# Redesigning a nanobody against L-fucose mutarotase

The target is L-fucose mutarotase from Acidobacteriota: MKKSAPKKSRVSKKNKRYCLTLDLKNDPKLIAEYKKYHEKIWPEITRSITGSGIVDLEIYLLGTRMFMIMEVNGKFSFEAKSKADESNPKVQEWEQLMWKFQQPLPQAKPGQKWMLMDRIFKLES

The starting nanobody, numbered sequentially along its chain: QVQLVESGGALVQPGGSLRLSCAASGFTTSPYSMRWYRQAPGKEREWVAGMSASFGVPSYEDSVKGRFTISRDDARNTVYLQMNSLKPEDTAVYYCNVLGEGNYWGQGTQVTVSS

All structures and binding effects described here are predicted by computation, and none has been measured in a laboratory.

1. What happens when p.Arg35Tyr and p.Ser52His are made together? The binder's Arg35, in CDR1, forms a salt bridge with the target's Glu86, while Ser52, in CDR2, only grazes the target's Ser82, Glu86 and Gly111. The mutant is disfavored by the calculation, and the starting design remains the current lead. No reliable binding pose emerges. Losing the charge opposite Glu86 is a plausible cause, but so is crowding by the histidine.

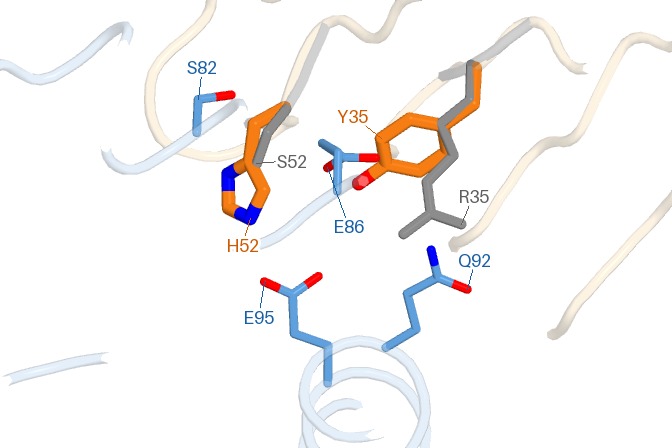
Replacements p.Ser52His and p.Arg35Tyr, laid onto the earlier pose near target Ser82, Glu86, Gln92 and Glu95, with old side chains gray, new ones orange and target residues blue. Only one of the repeated predictions is pictured each time, with dashes for its possible hydrogen bonds; a bond that most other predictions lack is treated as absent in the text.

2. How do p.Pro31Asn and p.Arg35Lys fare in CDR1? The binder's Pro31 makes a backbone hydrogen bond with target Gly111, and Arg35 pairs with target Glu86. Predicted binding is greatly improved, and this mutant becomes the current lead. Asn31 rests against the target's Trp99 and Pro104, while Lys35 preserves the salt bridge and adds a hydrogen bond to target Gln92. The binder's Glu101 also settles against target Lys100. Keeping the charge while adding contacts probably helps, though the credit cannot be divided between the replacements.

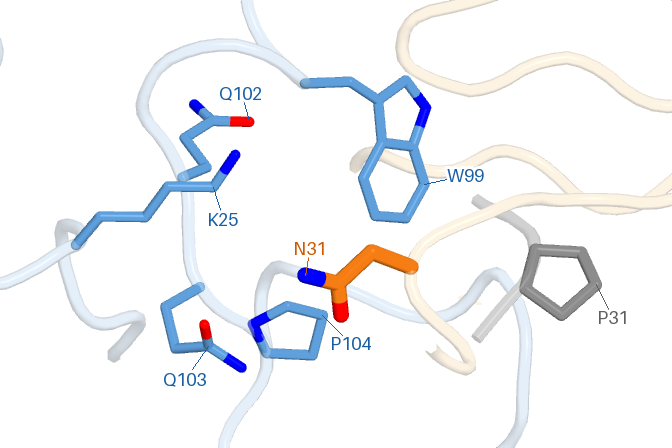
Replacement p.Pro31Asn near target Trp99, Gln103 and Pro104, with the old binder laid onto the new pose.

3. What does p.Tyr32Thr do? In the current lead, this CDR1 tyrosine is hydrogen-bonded to target Gly111, backbone to backbone. Computed binding goes down, so the tyrosine stays. Threonine keeps that bond, but the binder's Glu101 loses its contacts with target Gln96 and Lys100. The aromatic ring may help to position neighboring CDR3.

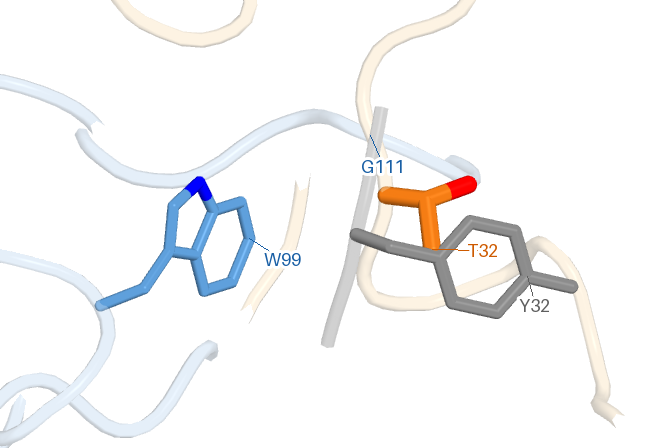
Replacement p.Tyr32Thr beside target Trp99 and Gly111.

4. What comes of pairing p.Ser30Asn with p.Leu99Ser? The binder's Ser30, in CDR1, brushes target Pro110 and Gly111, and its Leu99, in CDR3, lies against target Gln92 and Gln96. Predicted binding is essentially unchanged, and neither replacement is carried forward. Asn30 meets Pro110 and makes a backbone hydrogen bond with Gly111. The binder's Ser99 and Gly100 both hydrogen-bond to Gln96, but the leucine's packing is gone, as is the contact of binder Glu101 with target Lys100. Gains and losses may cancel.

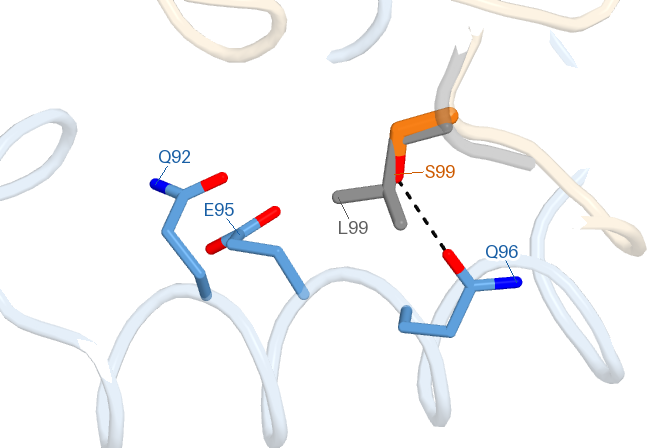
Replacement p.Leu99Ser near target Gln92, Glu95 and Gln96.

5. How does an acid, p.Tyr32Asp, behave in CDR1? The tyrosine's contact is again its backbone hydrogen bond with target Gly111. The replacement is computed to be unfavorable and is dropped. Asp32 only skims target Trp99 and Gly111, and the binder's Ala53 now bonds to Gly111. As with threonine, binder Glu101 comes away from target Lys100, which again suggests a supporting role for the ring.

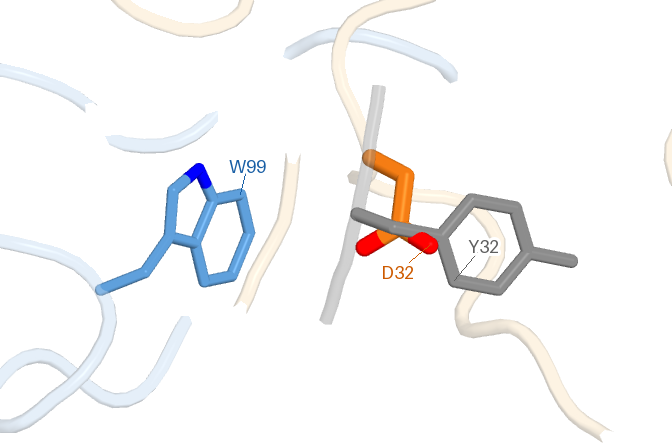
Replacement p.Tyr32Asp beside target Trp99.

6. What if p.Ser30Asn is combined with p.Met51Glu? The binder's Ser30 has only slight contact with target Pro110 and Gly111, as does Met51, in CDR2, with target Glu86. This mutant is favored by the calculation and takes over as the current lead. Asn30 again sits against Pro110 and bonds to the backbone of Gly111, while Glu51 stays marginal. The contacts point toward the asparagine, but neither replacement is tested alone, and a contribution from Glu51 remains possible.

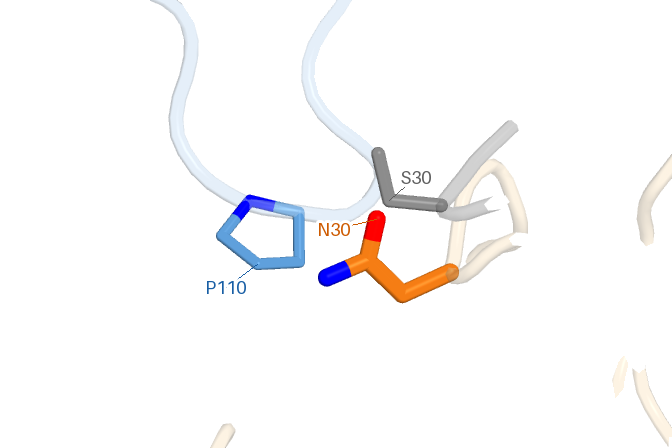
Replacement p.Ser30Asn next to target Pro110.

7. What is the effect of p.Ser54Asp in CDR2? The binder's Ser54 hydrogen-bonds to the target's Glu95. Computed binding holds about level, and the serine is retained. Asp54 gains contact with target Trp114, and the binder's Phe55 forms a backbone hydrogen bond with the same residue. However, the new carboxylate lies close to that of Glu95, and repulsion may offset those gains.

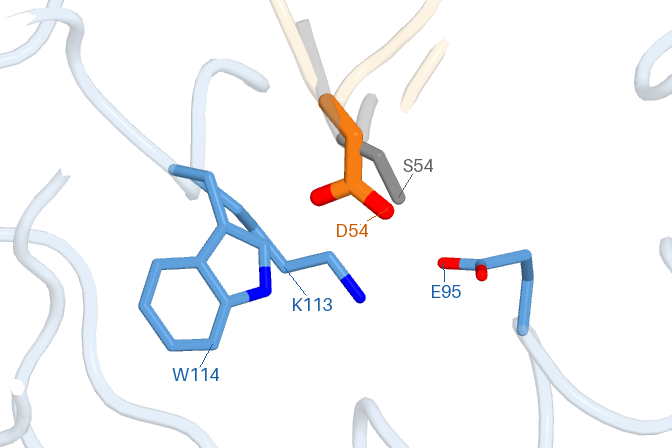
Replacement p.Ser54Asp among target Glu95, Lys113 and Trp114.

8. How does the interface respond to p.Ser54Pro with p.Leu99Trp? The binder's Ser54 bonds to target Glu95, and its Leu99 leans on target Gln92 and Gln96. Predicted binding is reduced, so the current lead stands. New contacts are plentiful: Pro54 meets target Glu95, Lys113 and Trp114, and the binder's new tryptophan meets target Glu95, Gln96 and Trp99. Yet the serine's bond is gone, along with backbone bonds from binder Asn30 to target Gly111 and from binder Ala53 to target Lys113. The added packing may come at the price of well-seated loops.

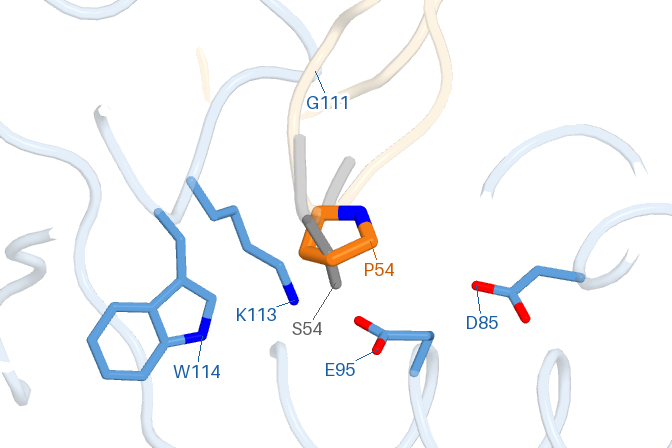
Replacement p.Ser54Pro near target Glu95, Lys113 and Trp114.

9. What follows from p.Gly50Lys and p.Asn103Tyr? The binder's Gly50, in CDR2, hardly reaches target Glu86, and its Asn103, in CDR3, hardly reaches target Gln96. The pair is strongly disfavored by the calculation and is discarded. The complex has no dependable pose, so any explanation is tentative. Lysine might seem a natural partner for Glu86, but a glycine site may lack room for it, and the tyrosine could also be responsible.

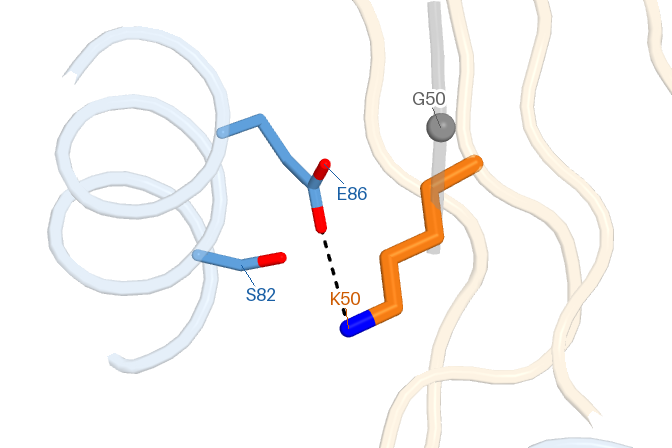
Replacement p.Gly50Lys near target Ser82 and Glu86.

10. What about p.Tyr32Ser? In the current lead, the binder's Tyr32 only lightly touches target Trp99, Pro110 and Gly111. Computed binding goes down, and tyrosine is kept. Ser32 makes a backbone hydrogen bond with Gly111, but binder Asn30 loses its packing with Pro110, and binder Val57 its bond to target Ser82. Threonine, aspartate and serine all trail tyrosine, suggesting that the ring shapes its surroundings even when it has little direct contact.

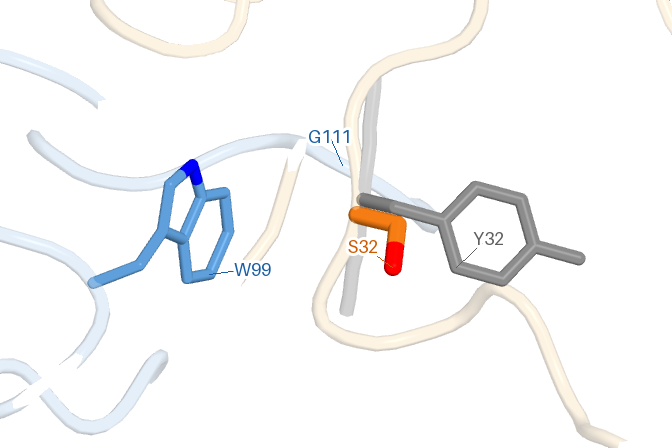
Replacement p.Tyr32Ser beside target Trp99 and Gly111.

11. What does p.Gly100Tyr do to CDR3? The binder's Gly100 sits just within reach of the target's Gln96 and Trp99. Predicted binding is sharply reduced, leaving the current lead in place. No convincing pose is found. The loop may need a backbone shape that glycine allows, or there may be no space for a ring.

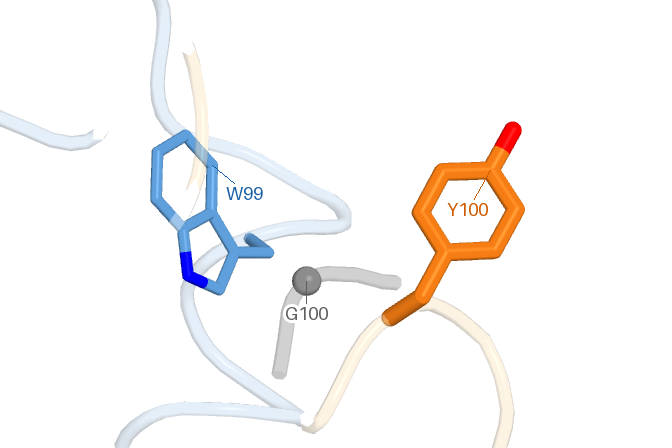
Replacement p.Gly100Tyr, laid onto the earlier pose beside target Trp99.

12. How does p.Phe55Trp fare in CDR2? The binder's Phe55 nestles among the target's strand residues Leu20 and Met70 and helix residues Phe78 and Lys81. The replacement is computed to be favorable, making this mutant the current lead. Trp55 keeps all those partners, reaches target Met68 and hydrogen-bonds to target Asp85, although binder Val57 loses its backbone bond to target Ser82. The larger indole probably fills this mostly hydrophobic pocket better, while offering an NH donor that phenylalanine lacks.

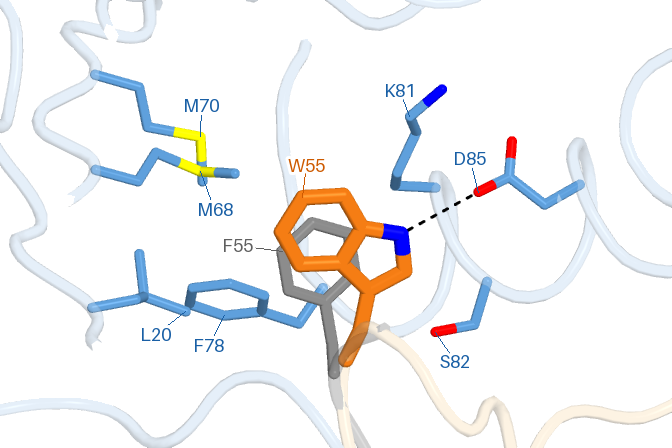
Replacement p.Phe55Trp among target Leu20, Met68, Met70, Phe78, Lys81 and Asp85.

13. What happens with p.Asn31Ser? The binder's Asn31 lies against the target's Trp99 and Pro104. This mutant is disfavored by the calculation, so asparagine remains. Ser31 only grazes those residues and is probably too short to fill the space. Binder Tyr32 gains a backbone bond with target Gly111, but CDR3 loses backbone bonds from Leu99 to target Trp99 and from Glu101 to target Gln96.

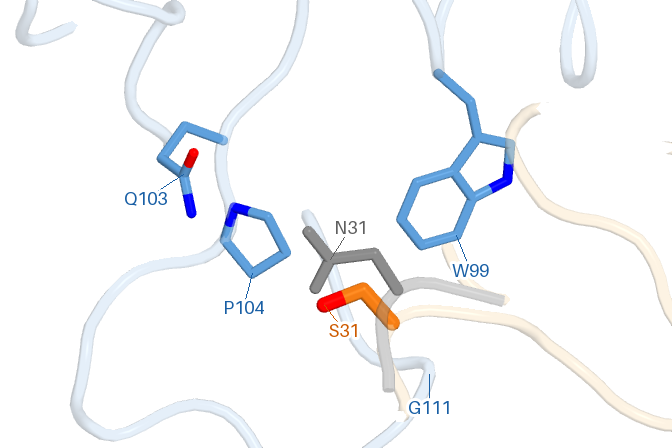
Replacement p.Asn31Ser near target Trp99, Pro104 and Gly111.

14. What if p.Lys35Asn and p.Leu99Arg move a positive charge from CDR1 to CDR3? The binder's Lys35 forms a salt bridge with target Glu86 and a hydrogen bond with Gln92, while its Leu99 contacts target Gln96 and Trp99. Computed binding goes down steeply, and both replacements are dropped. Asn35 scarcely reaches Glu86, and Arg99 takes over both of the lysine's bonds. The leucine's contacts disappear, as does that of binder Glu101 with target Lys100. Recreating a salt bridge from another loop apparently does not make up for what is displaced.

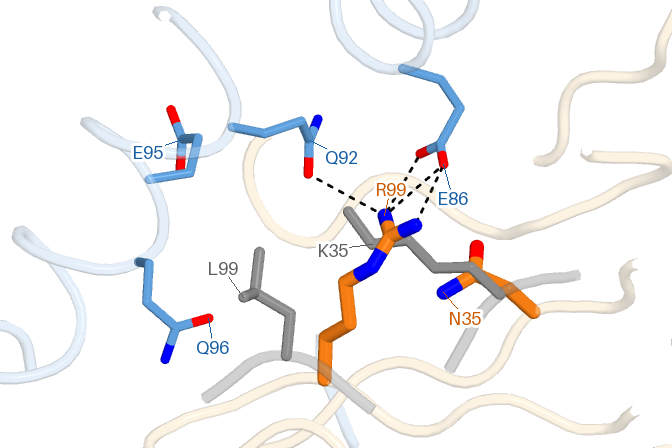
Replacements p.Leu99Arg and p.Lys35Asn near target Glu86, Gln92, Glu95 and Gln96.

15. How does p.Ser54Asp behave now that its neighbor is Trp55? The binder's Ser54 still hydrogen-bonds to target Glu95. Predicted binding is about unchanged, and serine stays. This time Asp54 forms a salt bridge with target Lys113 and rests against Trp114. Nearby binder residues gain contacts with target Ser82, but Trp55 loses target Met68, and Ala53 loses target Trp99. In both backgrounds, aspartate seems to trade one set of contacts for another of similar worth.

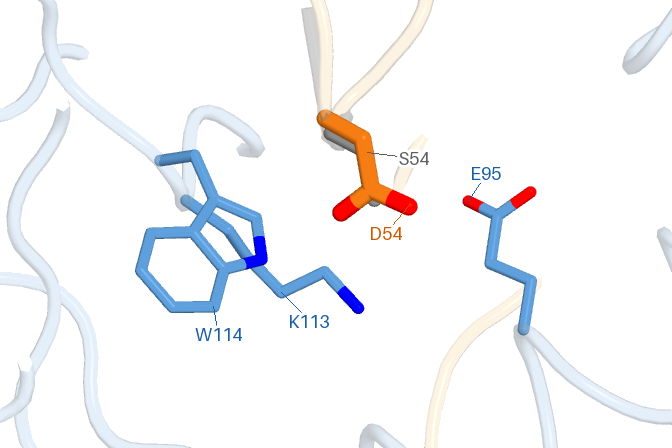
Replacement p.Ser54Asp with target Glu95, Lys113 and Trp114.

16. What is the result of p.Asn31Ile with p.Glu51His? The binder's Asn31 contacts target Trp99 and Pro104, whereas Glu51 just brushes target Glu86. The combination is computed to be highly unfavorable and is not kept. Ile31 leaves the asparagine's partners for faint contact with target Pro110 and Gly111, and His51 has no steady partner. Binder Asn30 and Leu99 also lose their backbone bonds to the target. A displaced CDR1 could explain this, though the histidine may share the blame.

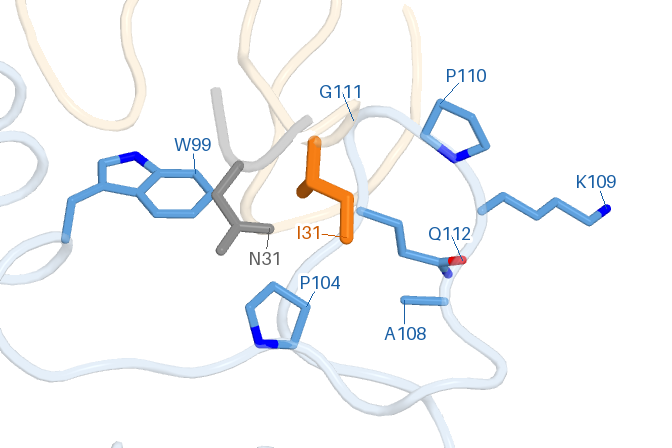
Replacement p.Asn31Ile near target Trp99, Pro104, Pro110 and Gly111.

17. How do p.Ser33Ile and p.Glu101Asp work together? The binder's Ser33, in CDR1, skims target Trp99. Its Glu101, in CDR3, makes a salt bridge with target Lys25, bonds through its backbone to Gln96, and lies against Trp99 and Lys100. Predicted binding is much reduced, and the current lead holds. Ile33 meets target Trp99 and Gly111, but Asp101 has no lasting contact. Binder Asn31 also loses target Trp99, and Trp55 loses target Leu20. Aspartate may be too short despite its matching charge, or the isoleucine may push the loops out of place.

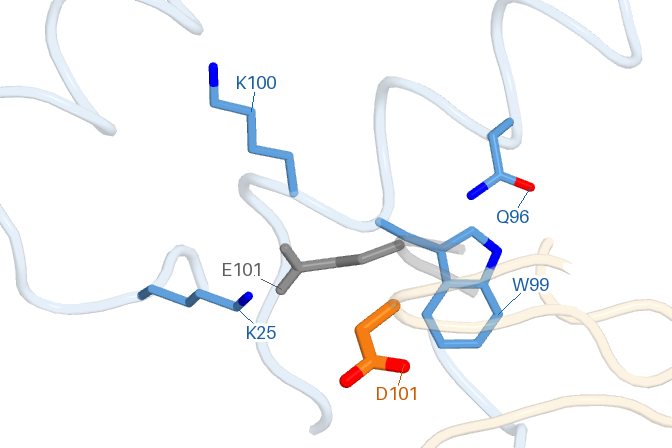
Replacement p.Glu101Asp near target Lys25, Gln96, Trp99 and Lys100.

18. What do p.Asn31Thr and p.Lys35Phe do in CDR1? The binder's Asn31 rests against target Trp99 and Pro104, and Lys35 bonds to target Glu86 and Gln92. The calculation strongly disfavors this mutant, and it is set aside. Thr31 keeps the asparagine's partners, whereas Phe35 touches Glu86 without either of the lysine's bonds. Binder Trp55 also slips from target Leu20. Leaving a carboxylate against an uncharged ring is the likelier cause, although the replacements are not separated.

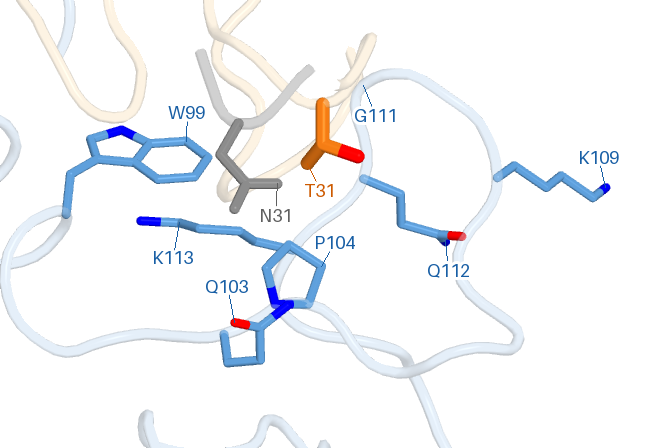
Replacement p.Asn31Thr near target Trp99, Gln103 and Pro104.

19. What comes of p.Trp55Arg with p.Asn103Gln? The binder's Trp55 occupies the pocket lined by target Leu20, Met68, Met70, Phe78 and Lys81 and bonds to Asp85, while its Asn103 grazes target Gln96. Computed binding goes down sharply, so the current lead is retained. No trustworthy pose results. A charged arginine probably suits this greasy pocket poorly, even with Asp85 nearby, though an effect of the glutamine cannot be excluded.

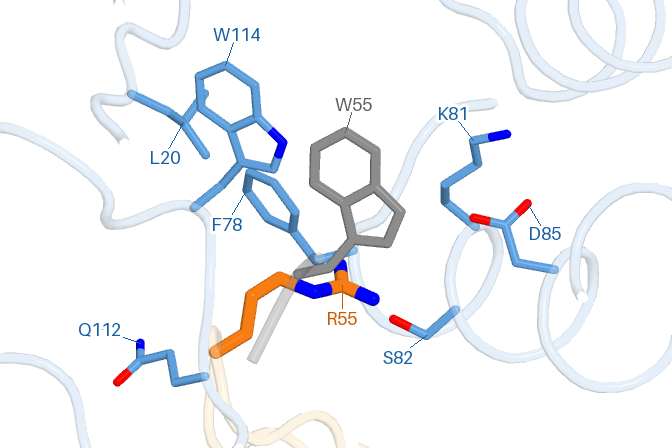
Replacement p.Trp55Arg, laid onto the earlier pose near target Leu20, Phe78, Lys81 and Asp85.

The best design overall is mutant 12, which carries p.Ser30Asn, p.Pro31Asn, p.Arg35Lys, p.Met51Glu and p.Phe55Trp. Its interface is modelled with confidence, and its predicted binding is greatly improved over the start.

Its sequence is: QVQLVESGGALVQPGGSLRLSCAASGFTTNNYSMKWYRQAPGKEREWVAGESASWGVPSYEDSVKGRFTISRDDARNTVYLQMNSLKPEDTAVYYCNVLGEGNYWGQGTQVTVSS

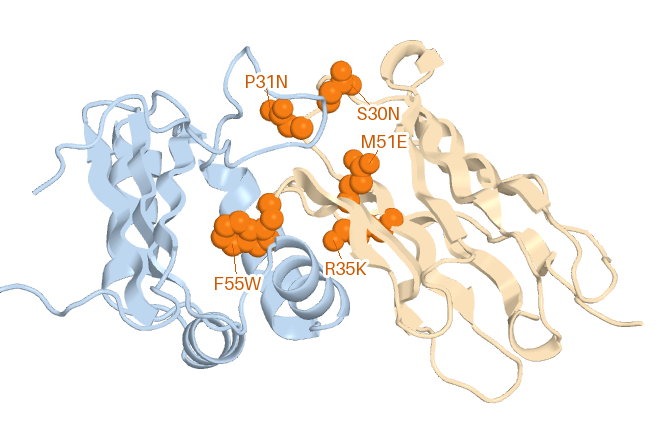
The whole final complex, with the target pale blue, the binder pale orange and side chains that differ from the start as orange spheres.

What does this target want from a binder? The predictions favor a large aromatic at binder position 55, where tryptophan fills the pocket around target Leu20, Met68, Met70 and Phe78 and bonds to Asp85. They favor a positive charge at position 35, facing target Glu86: every mutant without it fares worse, though each carries another replacement too. In CDR1, they favor asparagine at 31 against target Trp99 and Pro104, tyrosine at 32, and probably asparagine at 30 beside target Pro110 and Gly111. In CDR3, the favored design keeps Leu99 against target Gln96, with Glu101 reaching target Lys25. Position 54 accepts serine or aspartate about equally.

The binder's framework also carries part of the modelled interface, although no mutant tests it. Trp47 lies against target Lys83, Glu86 and Ser87, Asp62 and Lys65 pair with target Lys83 and Glu79 respectively, and Arg72 and Asp74 meet target Pro110.

The predictions weigh against small side chains at binder position 32, serine at 31 and a bulky ring in place of Gly100. Less certainly, since these come from paired replacements, they discourage a charge at 55, a shorter acid at 101, lysine at 50, and tryptophan or arginine at 99. Overall, they favor new contacts that leave the existing ones in place.